Engineer: A lone arginine stands among the leucines and lysines of this site on human tumor necrosis factor alpha-induced protein 8-like protein 1.

The target sequence is: MDTFSTKSLALQAQKKLLSKMASKAVVAVLVDDTSSEVLDELYRATREFTRSRKEAQKMLKNLVKVALKLGLLLRGDQLGGEELALLRRFRHRARCLAMTAVSFHQVDFTFDRRVLAAGLLECRDLLHQAVGPHLTAKSHGRINHVFGHLADCDFLAALYGPAEPYRSHLRRICEGLGRMLDEGSL

The starting minibinder, of 69 residues, is: MSEREREERFERTPAFQALAAALFDPGVSEAEFDAAFLRALAEYLALGGFIDTLEQVLVREVERRRRQQ

In silico complex, binder last:
């Protein structure tokens, strides 16, 4: 039985990387029930698409590592006004993308994988710019890996396609995104 | 400045020395340790270090101090 949990992964990463740096701001987002459910469903969809637990875990590990490093930069007040403006644009674009993703699910025959892919790659570029001088090429590679997978048009076509288990994964992802949008947490 | 030279310079800073001392002091509160860590992080980044490599420097110092005990 696959026992993957985004909450468990985030807690493990925090302990290994910064065992006494328990800032709950970033971890609290990743262990929030709605956020972790969305990420757990994304893990399951990725596992189905790649047919690999290892590849799905790698994608989520990369996301968690980037999120924790961003949290440390923010907590340490290491981002200037221009970087913070880029992060605000990133958040705005990500929120618009989430609304589009939910709308594509709710309204038959509206899905366009290229719209989602372009939006995801724009978010990728904004994140690169915002954190650029503080992360190594390896960490920038982690950003590319996460967004490259999410923006993969074959993955998006499978996710929005008619087959189980993708239909169930997409429904749960969109229900979670919808709650996050309604609550203002996204 | 080479990466090794940057790390060695960082290891000599008061901020890093305070963090290293806090790491081995059971009387330090979580808040005090967090503050020491953030000050050391700021100094390391100011020297041109990457957040990615800070853990490596910390692990090296832990190993050094354990060998001296």
């Amino acid at each position: 039985m696959d026992t993957f949990s985004t909450k468990s992964l985030a807690l493990q990463a925090q302990k290994k990387l910064l065992s006494k740096m328990a800032s709950k701001a970033v971890v609290a987002v990743l262990v929030d029930d709605t956020s972790s459910e969305v990420l757990d469903e994304l893990y399951r969809a990725t596992r189905e698409f790649t047919r690999s637990r290892k590849e799905a875990q790698k994608m989520l590990k990369n996301l968690v590592k980037v999120a924790l490093k961003l949290g440390l930069l923010l907590r340490g007040d290491q981002l200037g006004g221009e970087e913070l403006a880029l992060l605000r644009r990133f958040r705005h674009r990500a929120r618009c993308l989430a609304m589009t993703a939910v709308s594509f699910h709710q309204v038959d025959f509206t899905f366009d994988r290229r719209v989602l892919a372009a939006g995801l790659l724009e978010c990728r570029d904004l994140l690169h710019q915002a954190v650029g001088p503080h992360l190594t090429a390896k960490s920038h590679g982690r950003i590319n890996h996460v967004f490259g997978h999410l923006a993969d048009c074959d993955f998006l076509a499978a996710l929005y396609g008619p087959a189980e288990p993708y239909r169930s994964h997409l429904r749960r992802i969109c229900e979670g995104l919808g709650r996050m949008l309604d609550e203002g947490s996204l | 400045m080479s990466e090794r030279e940057r790390e060695e310079r960082f290891e000599r800073t008061p901020a890093f020395q305070a963090l290293a001392a806090a790491l081995f002091d059971p009387g330090v509160s979580e808040a005090e340790f967090d503050a020491a860590f953030l000050r050391a992080l700021a100094e390391y980044l100011a020297l041109g270090g990457f957040i990615d490599t800070l853990e490596q420097v910390l692990v090296r110092e832990v190993e050094r101090r354990r060998r001296q005990q």

Analyst: Every structure and binding effect here comes from computer prediction rather than laboratory measurement.

Engineer: How does the bound state respond to the binder mutations L to Q at position 23, F to I at 37, A to L at 42 and E to M at 55?

Analyst: The start, our first baseline, has no reliable placement on the target, so its contacts are unknown. The bound state is predicted to be destabilised. Placement stays uncertain, leaving the loss unexplained.

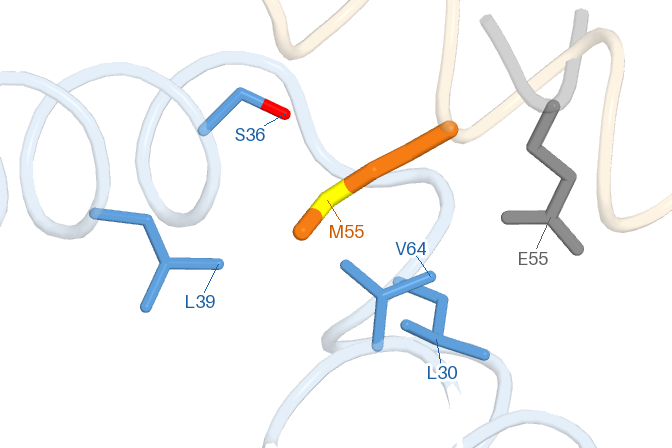
E to M at position 55, with the old binder overlaid on the new pose, shows the old side chain gray, the new orange, and target L30, S36, L39 and V64 blue. Each close-up shows one of several predicted models, with close polar atoms joined by dashes; the text follows the consensus of the predictions, so the two can differ.

Engineer: Would L to E at position 45, in helix 3, cost it grip?

Analyst: L45 has no known partner. Yes, the predicted grip loosens slightly, with no dependable contacts to say why.

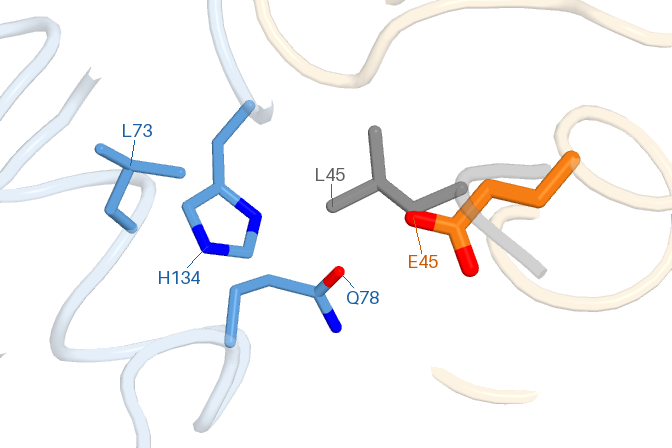
L to E at position 45, with target L73, Q78 and H134.

Engineer: What's the verdict on E to Y at position 30, F to E at 33, A to N at 42 and L to D at 45?

Analyst: These helix 3 residues also lack assignable contacts. Unfavourable, with weaker predicted binding. Swapping two hydrophobic side chains for acids may hurt, but no mutation is isolated.

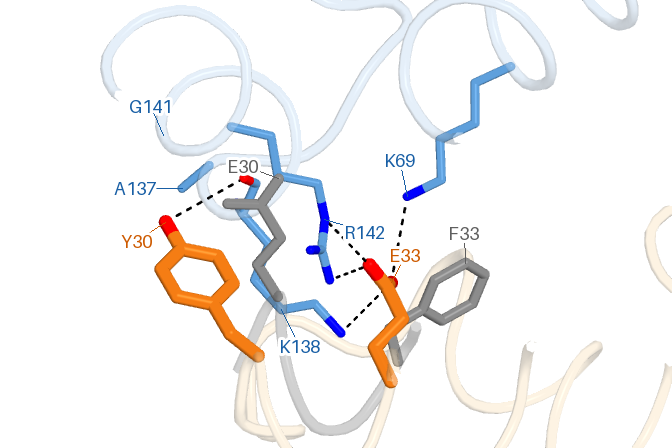
F to E at position 33 and E to Y at 30, overlaid on the new pose, with target K69, K138 and R142.

Engineer: What would you expect from D to V at position 34?

Analyst: D34's partners are unknown. Expect roughly unchanged binding, and the pose is still unresolved. The start remains the baseline.

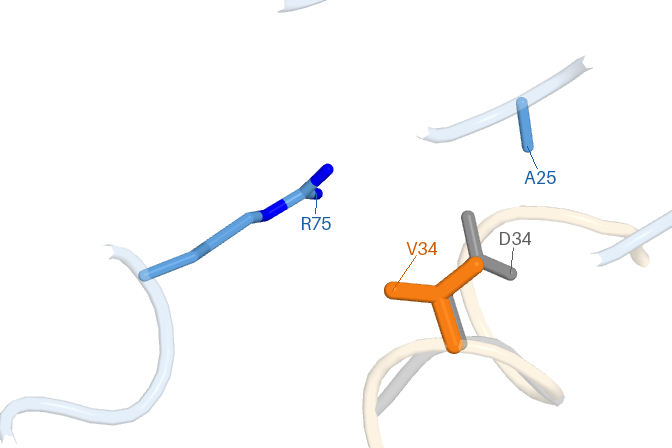
D to V at position 34, overlaid on the new pose, with target A25 and R75.

Engineer: Does binding survive L to Q at position 38 intact?

Analyst: L38, in helix 3, has no established contacts. Yes, and predicted binding improves slightly. A credible pose appears, with Q38 hydrogen bonding to the backbone of target R75, which may help settle this particular sequence. Q38 joins the baseline.

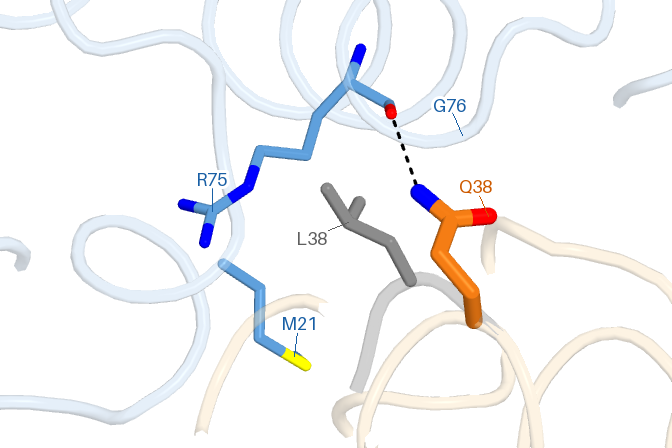
L to Q at position 38, with target M21, R75 and G76.

Engineer: How would you characterise D to S at position 34, L to R at 45, A to R at 46 and F to L at 50?

Analyst: D34 forms a salt bridge with target R75, L45 grazes target Q78, and A46 has no steady partner. F50, in a loop, rests against target L135 and T136. The modelled bound state is about as stable as before. S34 hydrogen bonds to R75 and R45 to Q78, while L50 only skims the target's loop. Gains and losses may cancel, and the baseline stays.

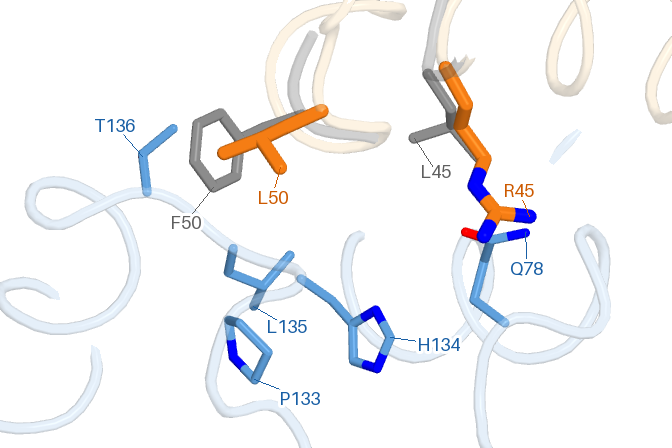
F to L at position 50 and L to R at 45, with target Q78, L135 and T136.

Engineer: Would L to Y at position 58 loosen its grip?

Analyst: L58, in helix 4, leans on target L17. No, the predicted grip stays about the same. The larger ring spans target K16, L17 and L18, but binder F37 loses target M21 and L72, possibly offsetting that. L58 stays.

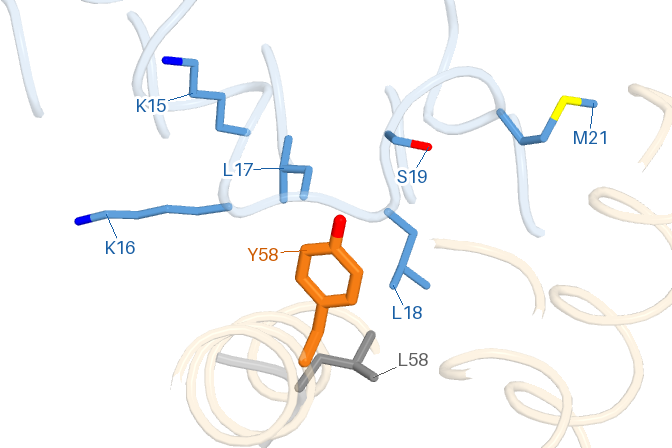
L to Y at position 58, with target K16, L17 and L18.

Engineer: What's the verdict on E to D at positions 7 and 8, Q to D at 38 and I to V at 51?

Analyst: E7 and E8, in helix 1, make no lasting contact. Q38 bonds to target R75's backbone, and I51 sits against target L72 and L73. Unfavourable: predicted binding weakens and the pose becomes uncertain. Aspartate cannot donate glutamine's hydrogen bond and valine offers less hydrophobic surface, so either could contribute.

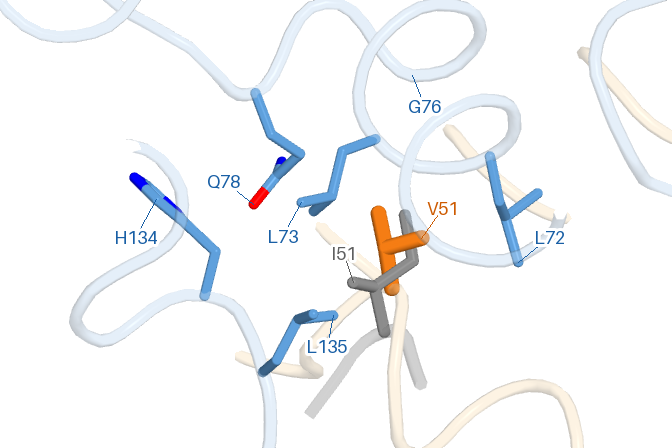
I to V at position 51, with target L72, L73 and L135.

Engineer: What should I expect from E to D at position 30?

Analyst: E30 forms a salt bridge with target K24. Expect roughly unchanged binding. The shorter acid pairs with target K20 instead, perhaps an even trade. The baseline stays.

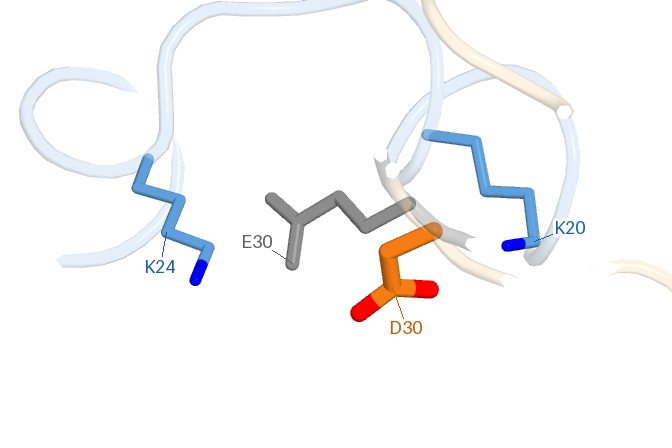
E to D at position 30, with target K20 and K24.

Engineer: Does binding survive E to D at position 30, L to R at 45, F to S at 50 and I to V at 51?

Analyst: On the target, E30 pairs with K24, L45 brushes Q78, F50 covers L135 and T136, and I51 meets L72 and L73. No, predicted binding weakens, with no trustworthy pose. D30 and R45 appear in neutral trials, so suspicion falls on the smaller side chains at 50 and 51.

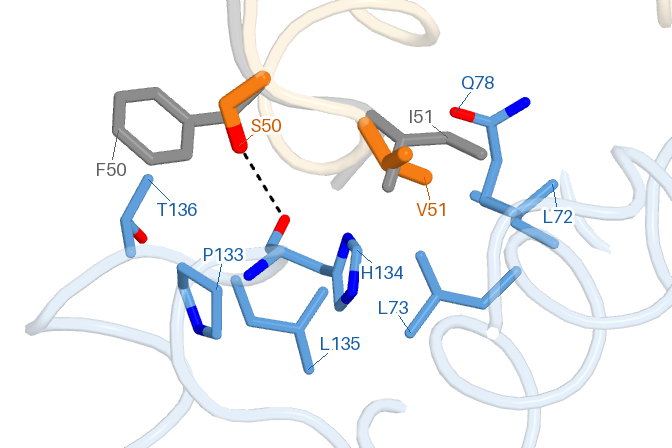
I to V at position 51 and F to S at 50, with target L72, L73, L135 and T136.

Engineer: How does the bound state respond to E to D at position 30, D to E at 34, F to Q at 50 and I to L at 51?

Analyst: The old acids pair with target K24 and R75, while F50 and I51 have the contacts just described. The modelled bound state is slightly stabilised, and all four enter the baseline. Both salt bridges persist. Q50 hydrogen bonds to the backbone of target P133 and L135. L51 nestles among target K69, L72, L73 and L135, and its backbone bonds to that of H134. An amide plausibly suits exposed loop backbone, though credit cannot be divided.

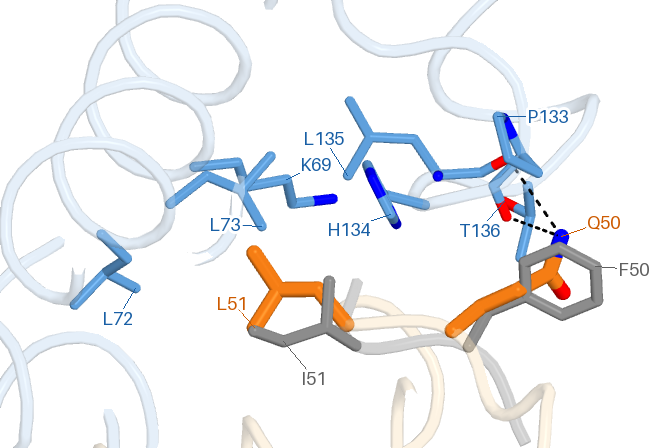
I to L at position 51 and F to Q at 50, with target K69, L73, P133, H134 and L135.

Engineer: Would it lose grip with E to D at position 34, Q to A at 38, Q to M at 50 and L to I at 51?

Analyst: E34 pairs with target R75, Q38 now bonds to target L72 and Q78, and Q50 and L51 hold the target's loop. No, the predicted grip is about the same. D34 keeps the salt bridge, A38 loses contact and the loop hydrogen bonds go. The pose shifts, and fresh packing, including binder F33 against target R75, may compensate. Nothing carries forward.

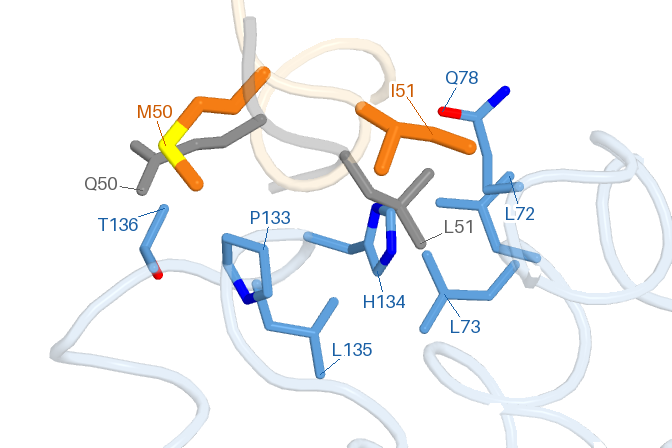
L to I at position 51 and Q to M at 50, with target L72, L73, L135 and T136.

Engineer: Your verdict on E to G at position 34, Q to H at 38, L to Q at 41 and E to L at 55?

Analyst: On the target, E34 engages R75, Q38 and L41 both reach Q78, and E55 lies against L17. Unfavourable, with far weaker predicted binding and no reliable pose. Glycine cannot form the salt bridge and may destabilise helix 3, but the other mutations could matter too.

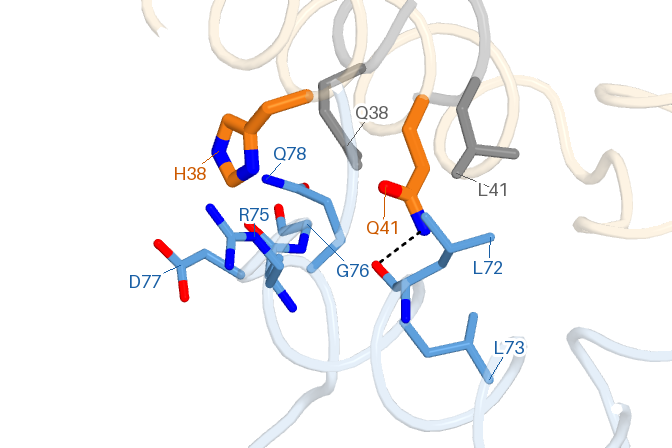
Q to H at position 38 and L to Q at 41, with target L72, R75, G76 and Q78.

Engineer: What would you expect from F to L at position 10, E to S at 34, L to M at 41 and L to I at 51?

Analyst: F10 has no steady target contact, while E34 meets target R75, L41 meets Q78, and L51 the patch around L73. Expect much weaker binding, with placement uncertain. S34 and I51 each occur in neutral trials, so the cause may be the combination, M41, or a role for F10 in the binder's fold.

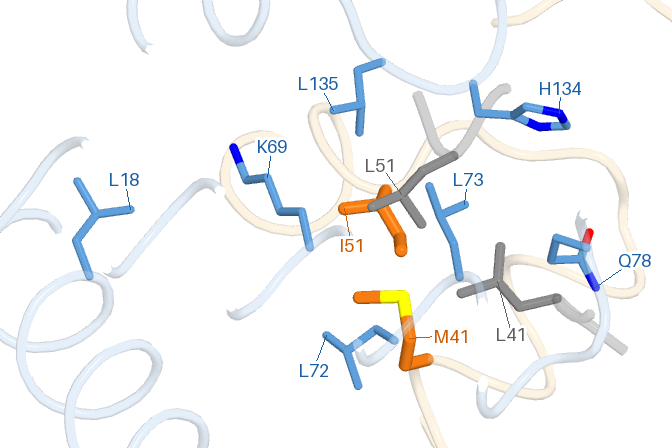
L to I at position 51 and L to M at 41, with target L72, L73, Q78 and L135.

Engineer: Does binding survive E to Y at position 34, A to Q at 42, E to M at 55 and V to D at 59?

Analyst: On the target, E34 pairs with R75, A42 grazes Q78 and E55 touches L17; V59 has no regular partner. Probably not: the prediction leans weaker. In a shifted pose, Y34 lies against target A25 and R75, M55 adds target M21 and L72, and D59 pairs with target K20. Losing the R75 salt bridge and binder Q38's hydrogen bonds may outweigh those gains.

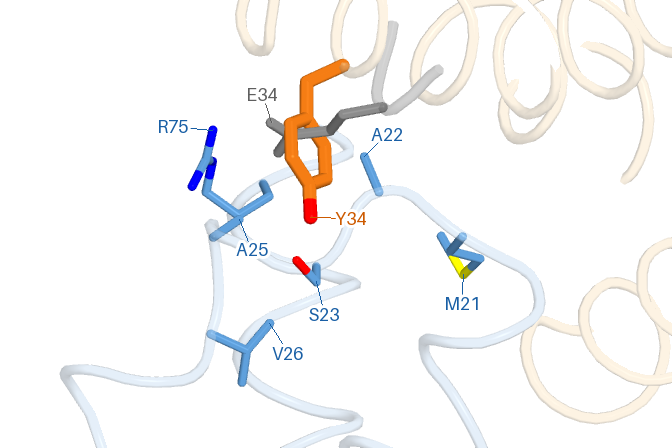
E to Y at position 34, with target A25 and R75.

Engineer: How would you characterise E to D at position 34, Q to L at 38, L to M at 45 and L to I at 51?

Analyst: On the target, E34 holds R75, Q38 bonds to L72 and Q78, L45 touches Q78 and H134, and L51 sits by L73 and L135. The computed bound state is destabilised. The pose is too uncertain to identify a cause.

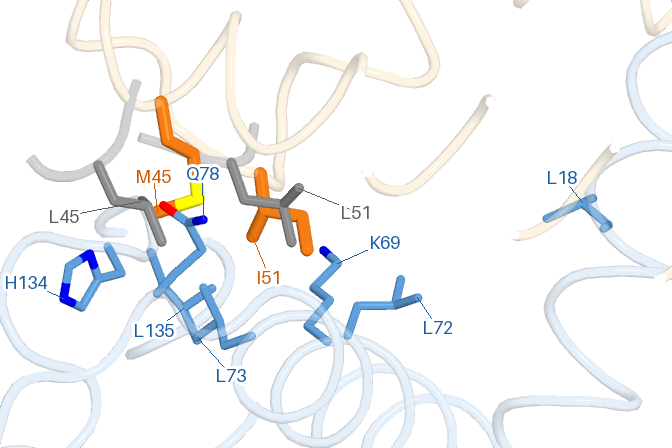
L to I at position 51 and L to M at 45, with target L73, Q78, H134 and L135.

Engineer: Would F to E at position 33 alone cost it grip?

Analyst: F33 rests on target M21. Yes, the predicted grip loosens, and no clear pose remains. A charged carboxylate probably suits that hydrophobic neighbour poorly.

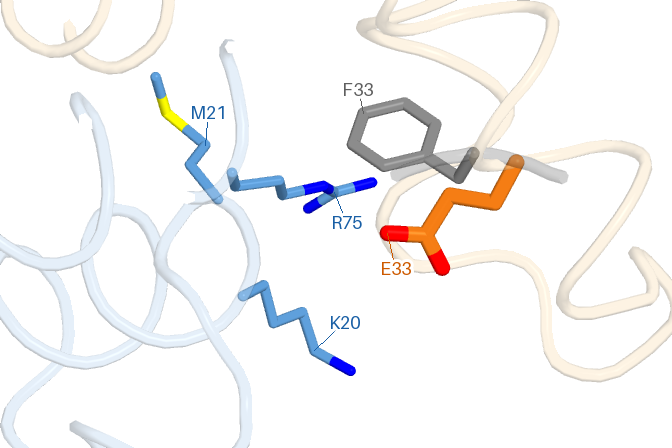
F to E at position 33, with target K20, M21 and R75.

Engineer: What's the verdict on L to A at position 23, F to Y at 33, Q to L at 38 and V to A at 59?

Analyst: L23 and V59 lack steady contacts, F33 touches target M21, and Q38 bonds to target L72 and Q78. Favourable: predicted binding improves greatly, and all four carry forward. Y33 lies against target L18 and K20 and hydrogen bonds to L18's backbone. L38 fits against target L72, R75 and G76, and both alanines skim target S19. Tyrosine keeps the ring while adding a donor, and the alanines may allow a closer approach. None is isolated, and L38 also occurs in weaker designs, so its value seems to depend on context.

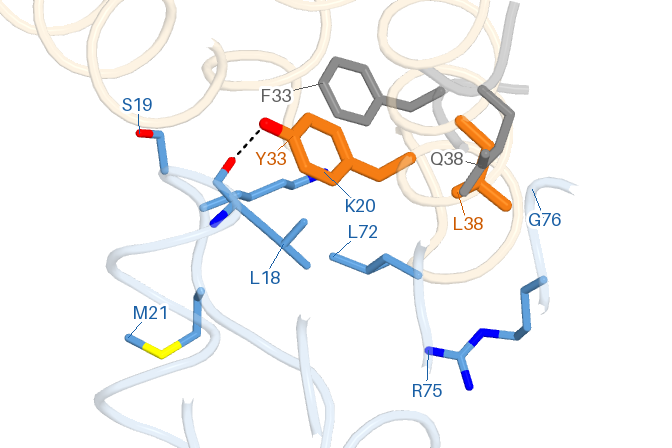
Q to L at position 38 and F to Y at 33, with target L18, K20, L72, R75 and G76.

Engineer: Which design comes out best overall?

Analyst: That one, predicted to bind far better than the start, with moderate confidence in its interface: MSEREREERFERTPAFQALAAAAFDPGVSDAEYEAAFLRALAEYLALGGQLDTLEQVLAREVERRRRQQ

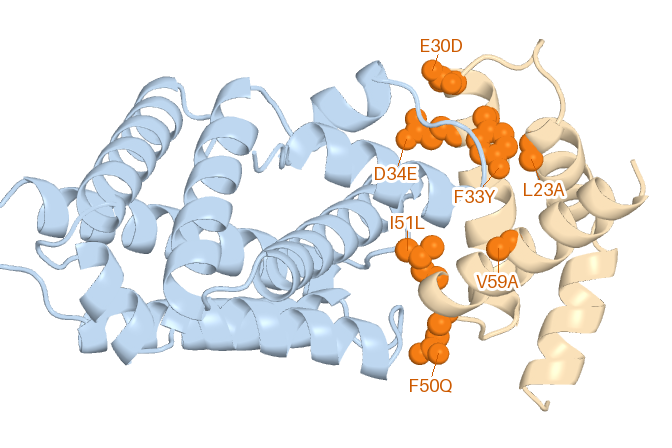
The final complex shows the target pale blue, the binder pale orange, and side chains differing from the start as orange spheres.

Engineer: So what does this target want from a binder?

Analyst: Along helix 3, the predictions favour an aromatic hydrogen bond donor at 33 for target L18, an acid at 34 for target R75, and hydrophobic side chains at 37 and 38 against target L72. They favour an amide at 50 for the target's loop backbone and leucine at 51 against target L73 and L135. Binder D52, never mutated, pairs with target K69 and hydrogen bonds to target T136 and S139.

The predictions disfavour an acid at 33 and, mildly, at 45. Glycine at 34 and valine at 51 also look risky, though that evidence comes only from combined mutations.